Designing a small binder for a DUF1330 protein

The target is a DUF1330 domain-containing protein from Gammaproteobacteria.

Target sequence: MSAYVIVEITDKDDAAKNRYAQAAGPIVEGFGGKFVARGPVTVLHGAGALERGLVIEFTDREAALTWYHSPEYQALIEIRNIAFDSRFVLIG

Starting binder sequence: DDDDDDDERRRAYYRIYELILRTKRELKRNPNKKNMNRFKGAALVFLFVFDDDPFSDIFDALVEEVQSADSAEELLKIAKELLKVMEEIKKQ

Co-folded model of the target and the binder:
Amino acid sequence: MSAYVIVEITDKDDAAKNRYAQAAGPIVEGFGGKFVARGPVTVLHGAGALERGLVIEFTDREAALTWYHSPEYQALIEIRNIAFDSRFVLIG
Amino acid sequence: DDDDDDDERRRAYYRIYELILRTKRELKRNPNKKNMNRFKGAALVFLFVFDDDPFSDIFDALVEEVQSADSAEELLKIAKELLKVMEEIKKQ
């Protein structure tokens, strides 16, 4: 059964965002992840949502966790924190 | 404070150095798209996270090379150059 990483972000710094995106794409693909949705967030109910969202599909939960905890991805988190406010959750 | 951050940055440097060696080895052994993306990811993480004077010009050039490469052979040539630069940085 597929697993999904749900990401919500609000941009903070354009240069950090561009660097993050350039490295993060190959890393996600290298672990078999697929970007299956993205767009602005519209709140239907609840509070605390960020401005944009994206969904990354993985074959299963283990693949998603292997990607997220990989040395490659973990090294990007400092740049990610400069680039965005963000929330990452895993469903699956 | 600063001492803890310097130690973590040094450890992160060596982790990414080892990762570049590992992904290069896997790419040479099996030159497929997955392994190309794994190497590209590791290389771009290093080049964006550890960009530092006086190496910024060579880092910018290597980023361009990695992003424009479209074969394992090209990436393996870039890997040799990248590792030479990383060795020069270790010497100071």

Nothing here is measured in a lab; every structure and outcome is a computer prediction.

Round 1. Does R38→Q, in the binder's second helix, reduce predicted binding?

Prediction: Yes, sharply. R38 lies against the target's G30 and F31 and forms a salt bridge with its E72. Glutamine is shorter and uncharged, and the variant cannot be reliably placed on the target. Arginine's reach, charge or both may matter. The starting binder remains the working design.

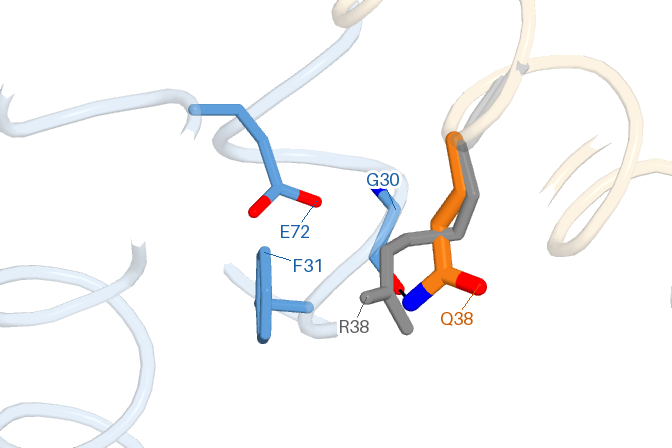
R38→Q beside target G30, F31 and E72, with the old side chain gray, the new one orange and target residues blue. The close-ups each come from a single predicted structure, whose polar contacts are dashed; the description keeps to bonds found in a majority of the models.

Round 2. Would you expect L19→Y, K34→S and V45→A to loosen the binder's modelled hold?

Prediction: Yes, it loosens. Y19, in the first helix, keeps the contacts with target P71 and E72 and adds a hydrogen bond to E72. In the second helix, S34 hydrogen-bonds to the backbone of target G30, while the smaller A45 keeps target L76 but loses E72. The new bonds bring no net gain, and the changes are dropped.

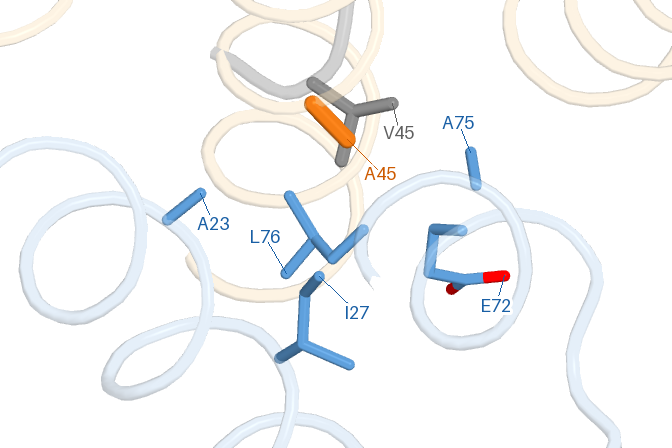
V45→A with target A23, I27, E72, A75 and L76.

Round 3. Does L19→I favour predicted binding or disfavour it?

Prediction: It favours it. Isoleucine meets target P71 and E72 just as leucine does, while binder R15 gains contact with P71 and binder Q67 settles against target Q22. Branching nearer the backbone may seat the first helix better. I19 joins the working design.

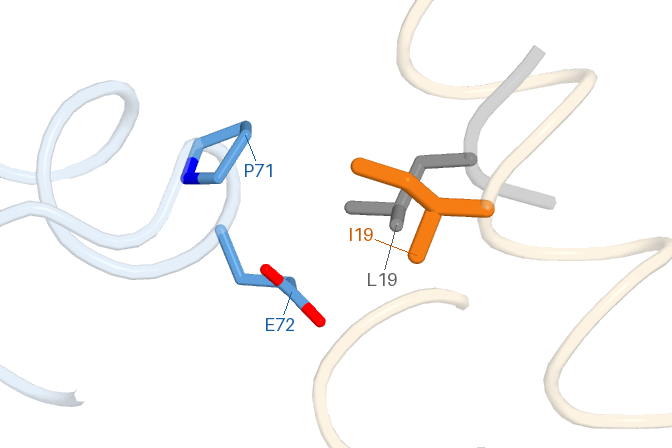
L19→I beside target P71 and E72.

Round 4. Does K40→N leave predicted binding unchanged?

Prediction: No, binding drops steeply. K40, in the second helix, only grazes target P26, whereas asparagine rests against it. However, binder N37 loses its hydrogen bond to target E29, and binder Q67 sits less snugly on target Q22. The closer local fit may disturb the wider interface, and K40 stays.

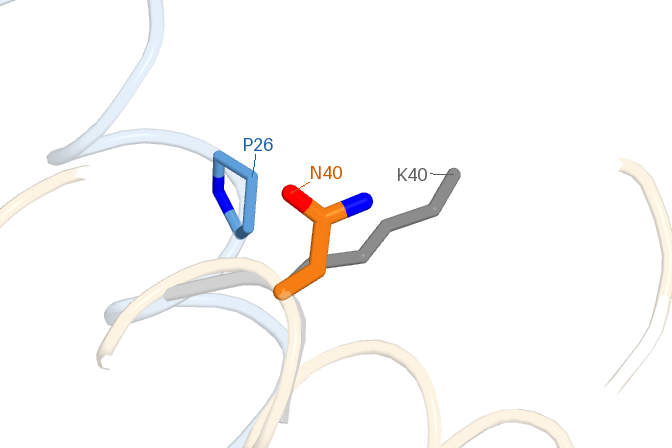
K40→N beside target P26.

Round 5. In what direction, if any, would K34→L and D70→E move predicted binding?

Prediction: Downward. Leucine touches target G30 as lysine does, and binder loop position 70 has no lasting target contact with either acid. The contacts do not explain the decline. Neither change is kept.

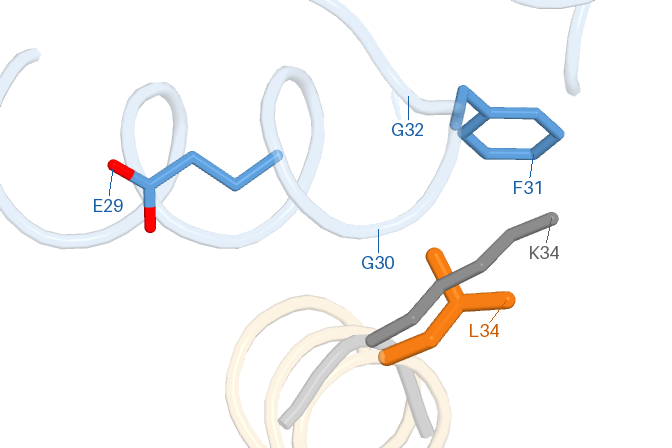
K34→L with target E29, G30, F31 and G32.

Round 6. Do K34→L, V63→I and Q67→N reduce predicted binding?

Prediction: Yes, greatly. L34 still meets target G30, and position 63, in the third helix, skims target Q22 either way. Nearby N67, one carbon shorter than glutamine, keeps the hydrogen bond to Q22 but no longer nestles against it, and binder R15 leaves target P71. The fall exceeds round 5's, which casts suspicion on the third-helix changes without separating them. All three are discarded.

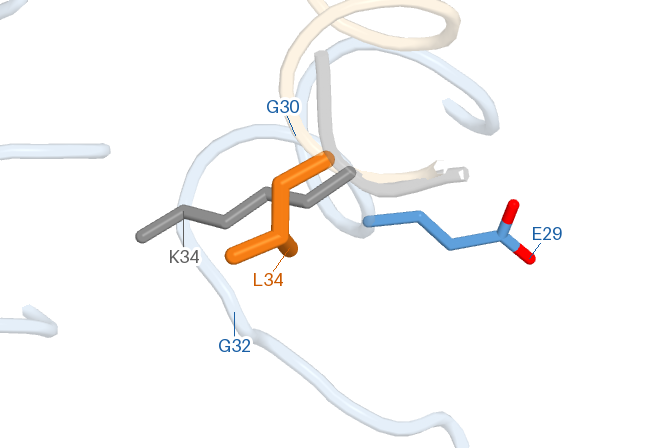
K34→L with target E29, G30 and G32.

Round 7. Would you expect K40→R and L44→M to loosen the modelled hold?

Prediction: Yes, it loosens. R40 makes fuller contact with target P26, and the longer M44, in the second helix, reaches target Q22 as well as A23. Binder Q67 loses its close fit with Q22, so the added contacts may come at a neighbour's expense. The working design stands.

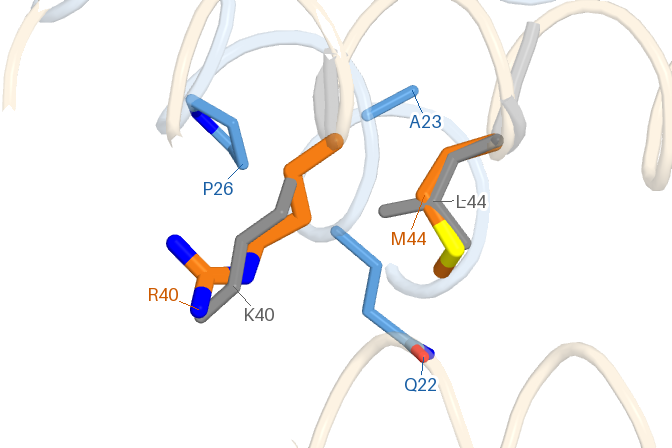
L44→M and K40→R with target Q22, A23 and P26.

Round 8. Do K34→Y, R38→E and K40→R favour predicted binding or disfavour it?

Prediction: They strongly disfavour it. No dependable bound arrangement emerges to compare with the old contacts at target P26, G30, F31 and E72. Replacing R38 with an acid could turn attraction to E72 into repulsion, though the other two changes may contribute. None is adopted.

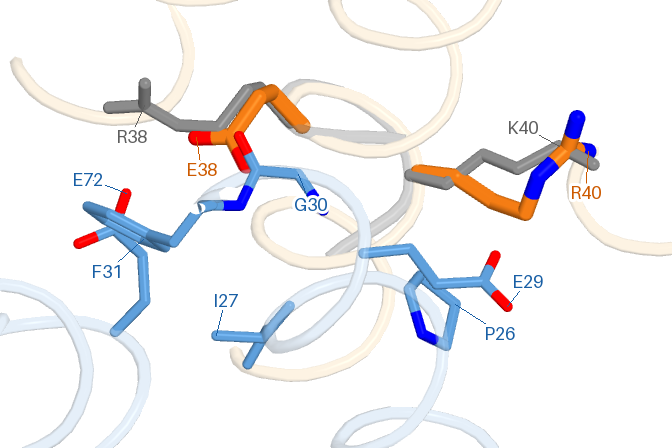
R38→E and K40→R, with the variant laid onto the earlier design's pose, near target P26, I27, E29, G30, F31 and E72.

Round 9. Do R38→Q and F48→L leave predicted binding unchanged?

Prediction: No, binding goes down. Q38 hydrogen-bonds to the backbone of target G30 but gives up F31 and the E72 salt bridge. L48, in the second helix, keeps target Q22 and A23 but trades phenylalanine's broad contact with target R19 for a backbone hydrogen bond. Binder I16 and V45 gain contacts while K34 and N37 lose theirs, suggesting that the binder shifts. Both changes are dropped.

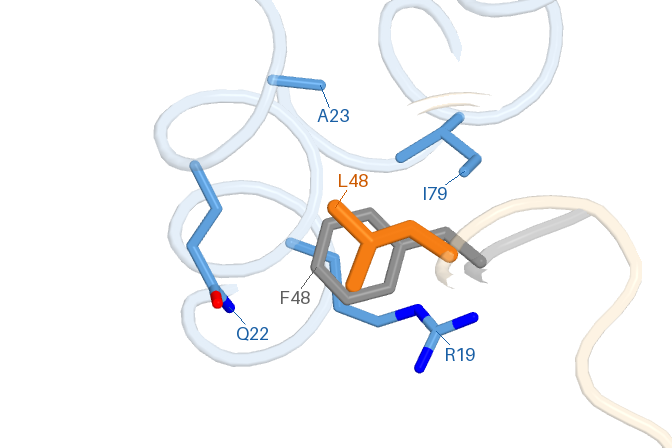
F48→L with target R19, Q22, A23 and I79.

Round 10. In what direction, if any, would R22→A, K34→E and D51→N move predicted binding?

Prediction: Downward. The binder's A22 loses arginine's faint touch on target E72, while E34 stays on target G30. Neutral N51, in the loop after the second helix, loses the salt bridge to target R19, and binder Q67 eases off target Q22. The missing charge pair is a plausible cause, though it is not tested alone. The set is rejected.

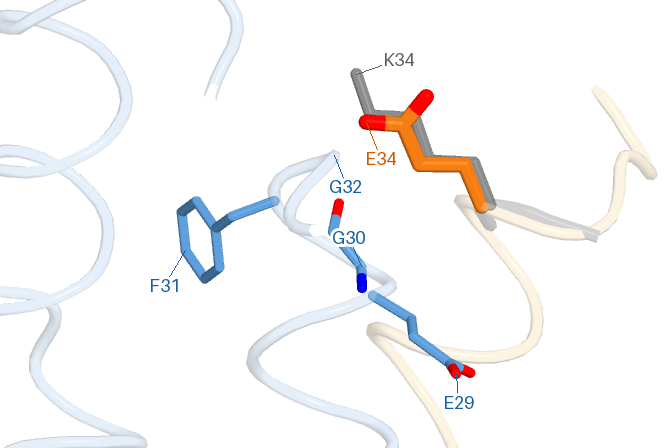
K34→E with target E29, G30, F31 and G32.

Round 11. Do R15→I and K40→F reduce predicted binding?

Prediction: Yes, they reduce it. I15 preserves the first helix's contact with target P71, and F40 leans on target P26. Hydrophobic groups generally suit proline rings, but as in rounds 4 and 7, fuller contact from position 40 comes with a poorer fit between binder Q67 and target Q22. Neither change is kept.

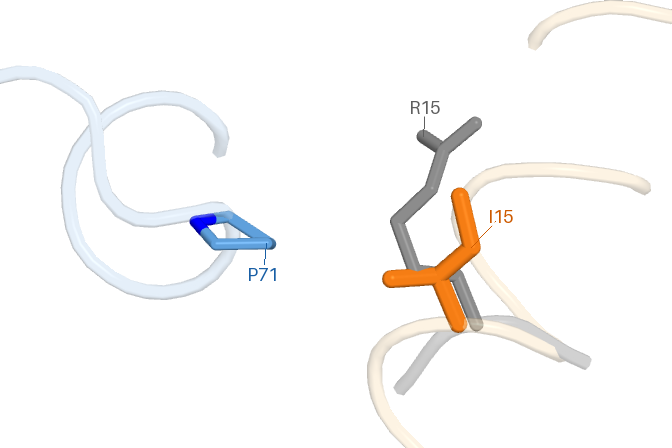
R15→I beside target P71.

Round 12. Would you expect V45→T, D51→E and I89→V to loosen the modelled hold?

Prediction: No, it tightens. Threonine, shaped like valine but bearing a hydroxyl, touches target A75 as well as L76. The longer E51 keeps the salt bridge to target R19, and position 89, in the fourth helix, stays off the interface. Binder T23 now meets target E72 and binder V49 meets target I79, while binder R15, N37 and Q67 each give up an interaction. The binder seems to settle further onto the target's helix around L76, though no single change can be credited. All three enter the working design.

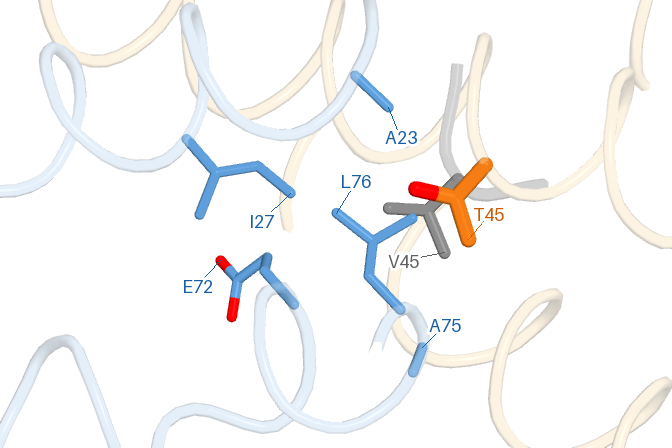
V45→T with target A23, I27, E72, A75 and L76.

Round 13. Do K40→A, L44→Y and V63→I favour predicted binding or disfavour it?

Prediction: They disfavour it heavily. A40 no longer reaches target P26, and I63 still only skims target Q22. The bulky Y44 spreads from target A23 onto Q22 and P26, and binder Q67 loses its hydrogen bond to Q22. As with methionine, a larger residue at 44 may crowd that partnership. The changes are set aside.

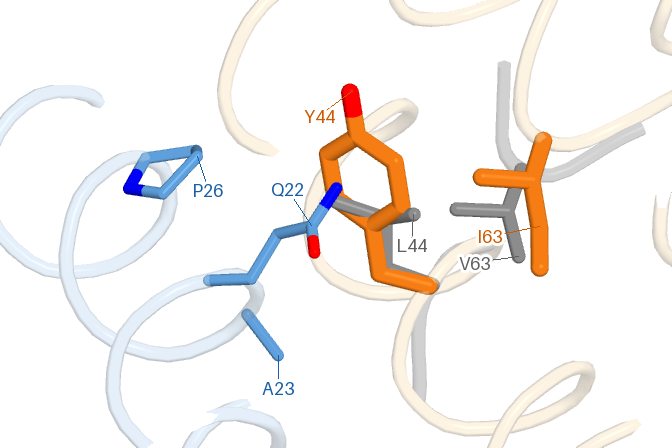
L44→Y and V63→I with target Q22, A23 and P26.

Round 14. Do K34→Y and N37→W leave predicted binding unchanged?

Prediction: No, binding falls a long way. Y34 retains target G30, and W37, also in the second helix, covers target E29 and G30 in addition to P26. Two large rings may hold the binder too far off this shallow surface, though the contacts alone do not show it. Neither is adopted.

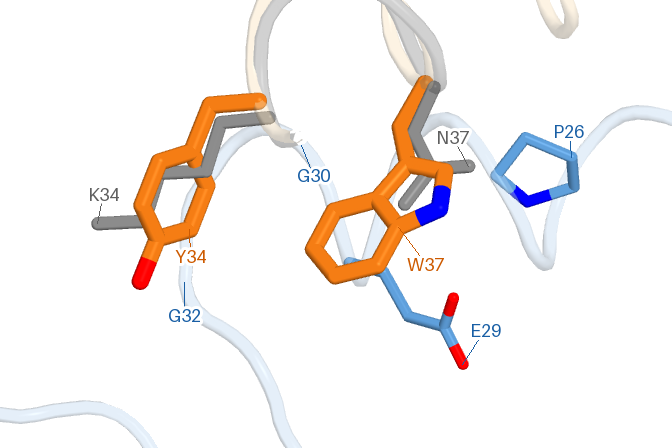
N37→W and K34→Y with target P26, E29, G30 and G32.

Round 15. In what direction, if any, would K34→T and N37→K move predicted binding?

Prediction: Downward. T34 hardly reaches target G30, and K37 leaves target P26 for a salt bridge with E29. Binder I16 and T45 pick up target E72, but binder I19 and T23 lose it, and binder R22 loses its salt bridge there. The new charge pair may pull the first helix out of place. The working design stands.

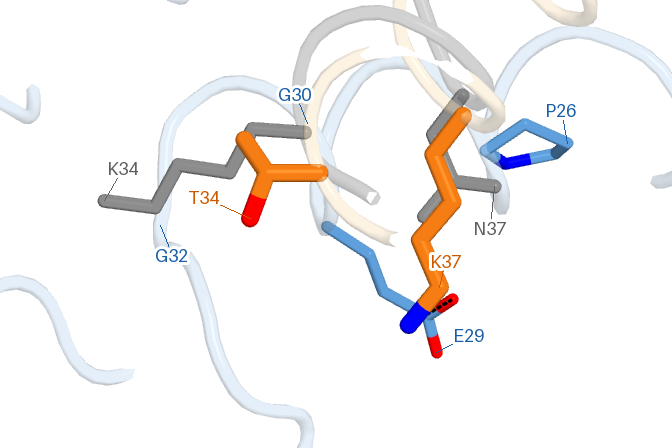
N37→K and K34→T with target P26, E29, G30 and G32.

Round 16. Do I19→M, N37→I and E51→G reduce predicted binding?

Prediction: Yes, severely. The old residues meet target P71 and E72, P26, and R19 respectively, but the variant has no trustworthy placement. Losing both the branched residue at 19 and the acid at 51 may remove supports at separate sites. All three changes are discarded.

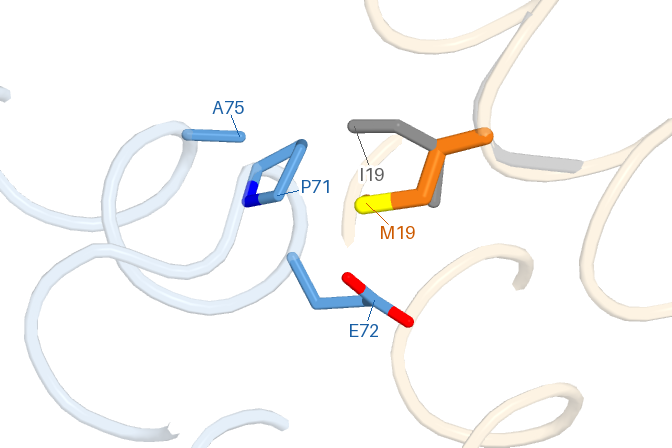
I19→M, with the variant laid onto the earlier design's pose, near target P71, E72 and A75.

Round 17. Would you expect I19→L to loosen the modelled hold?

Prediction: Yes, it loosens a great deal. Leucine keeps target E72 but loses P71. Binder R22 and T23 part from E72 and binder T45 from target A75, while binder N37 gains target E29. The two side chains are isomers, so this result and round 3 point to shape as the deciding property. I19 stays.

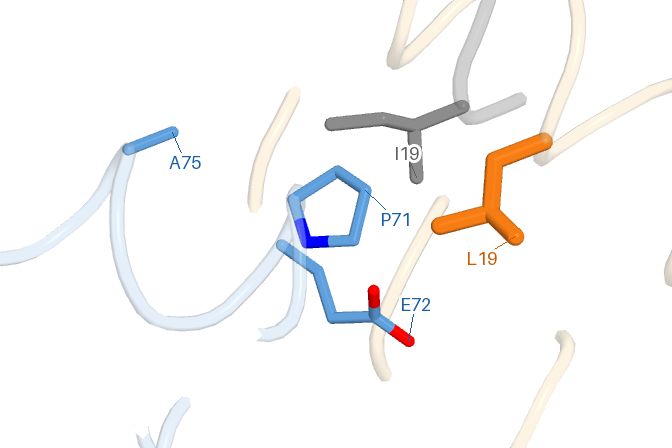
I19→L with target P71, E72 and A75.

Round 18. Do K34→D and N37→G favour predicted binding or disfavour it?

Prediction: They favour it. D34 stays against target G30, while G37, with no side chain, just brushes target P26 and I27. Binder R38 swaps its salt bridge with target E72 for a hydrogen bond to the G30 backbone, so that bridge appears dispensable. The gain comes even though binder E26 now sits near the like-charged E72. Less bulk may let the helices draw closer, but the two changes are not tested separately. Both are kept.

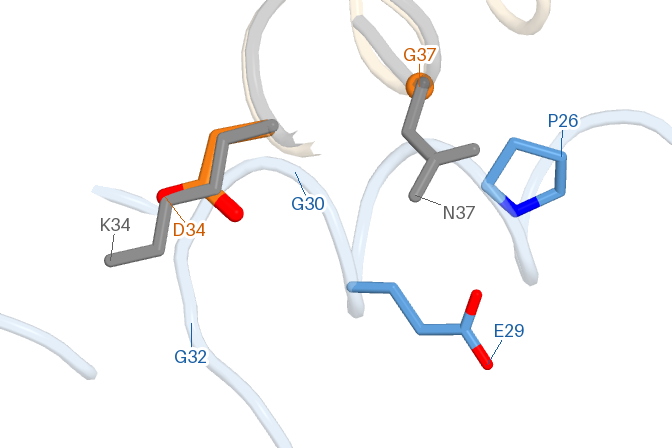
K34→D and N37→G with target P26, E29, G30 and G32.

This working design is the best overall, carrying L19→I, K34→D, N37→G, V45→T, D51→E and I89→V. It has a confidently modelled interface and is predicted to bind far better than the starting binder.

Final sequence: DDDDDDDERRRAYYRIYEIILRTKRELKRNPNKDNMGRFKGAALTFLFVFEDDPFSDIFDALVEEVQSADSAEELLKIAKELLKVMEEVKKQ

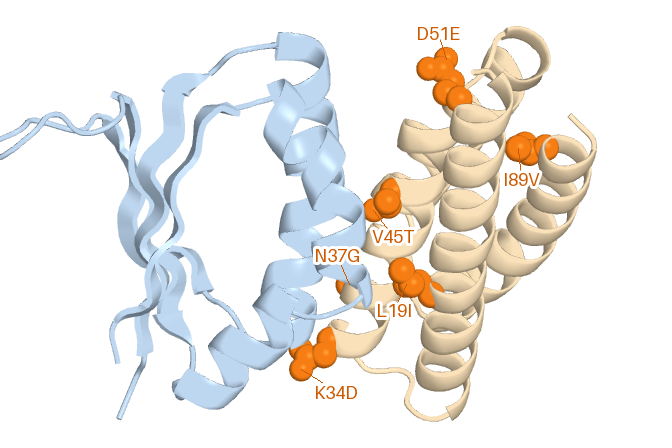
The whole final complex, with the target pale blue, the binder pale orange and side chains that differ from the start as orange spheres.

For this helical target surface, the predictions favour isoleucine at binder position 19 against target P71 and E72, with binder R22 and T23 also engaging E72. They favour arginine at 38 over target G30 and F31, and an acid at 51 paired with target R19. Between these, the binder's L44 covers target A23, F48 covers R19 and Q22, T45 meets A75 and L76, V49 meets I79, and Q67 hydrogen-bonds to Q22. Small residues at binder 34 and 37, as the aspartate and glycine pair, suit the stretch from target P26 to G30.

The predictions argue against leucine at binder 19 and against replacing binder R38 or K40. Bulkier residues at 37 or 44, a shorter one at 67 and an uncharged one at 51 also appear only in designs that fare worse, though always alongside other changes. An added contact is worth little here when it unsettles the interactions around target Q22 or E72.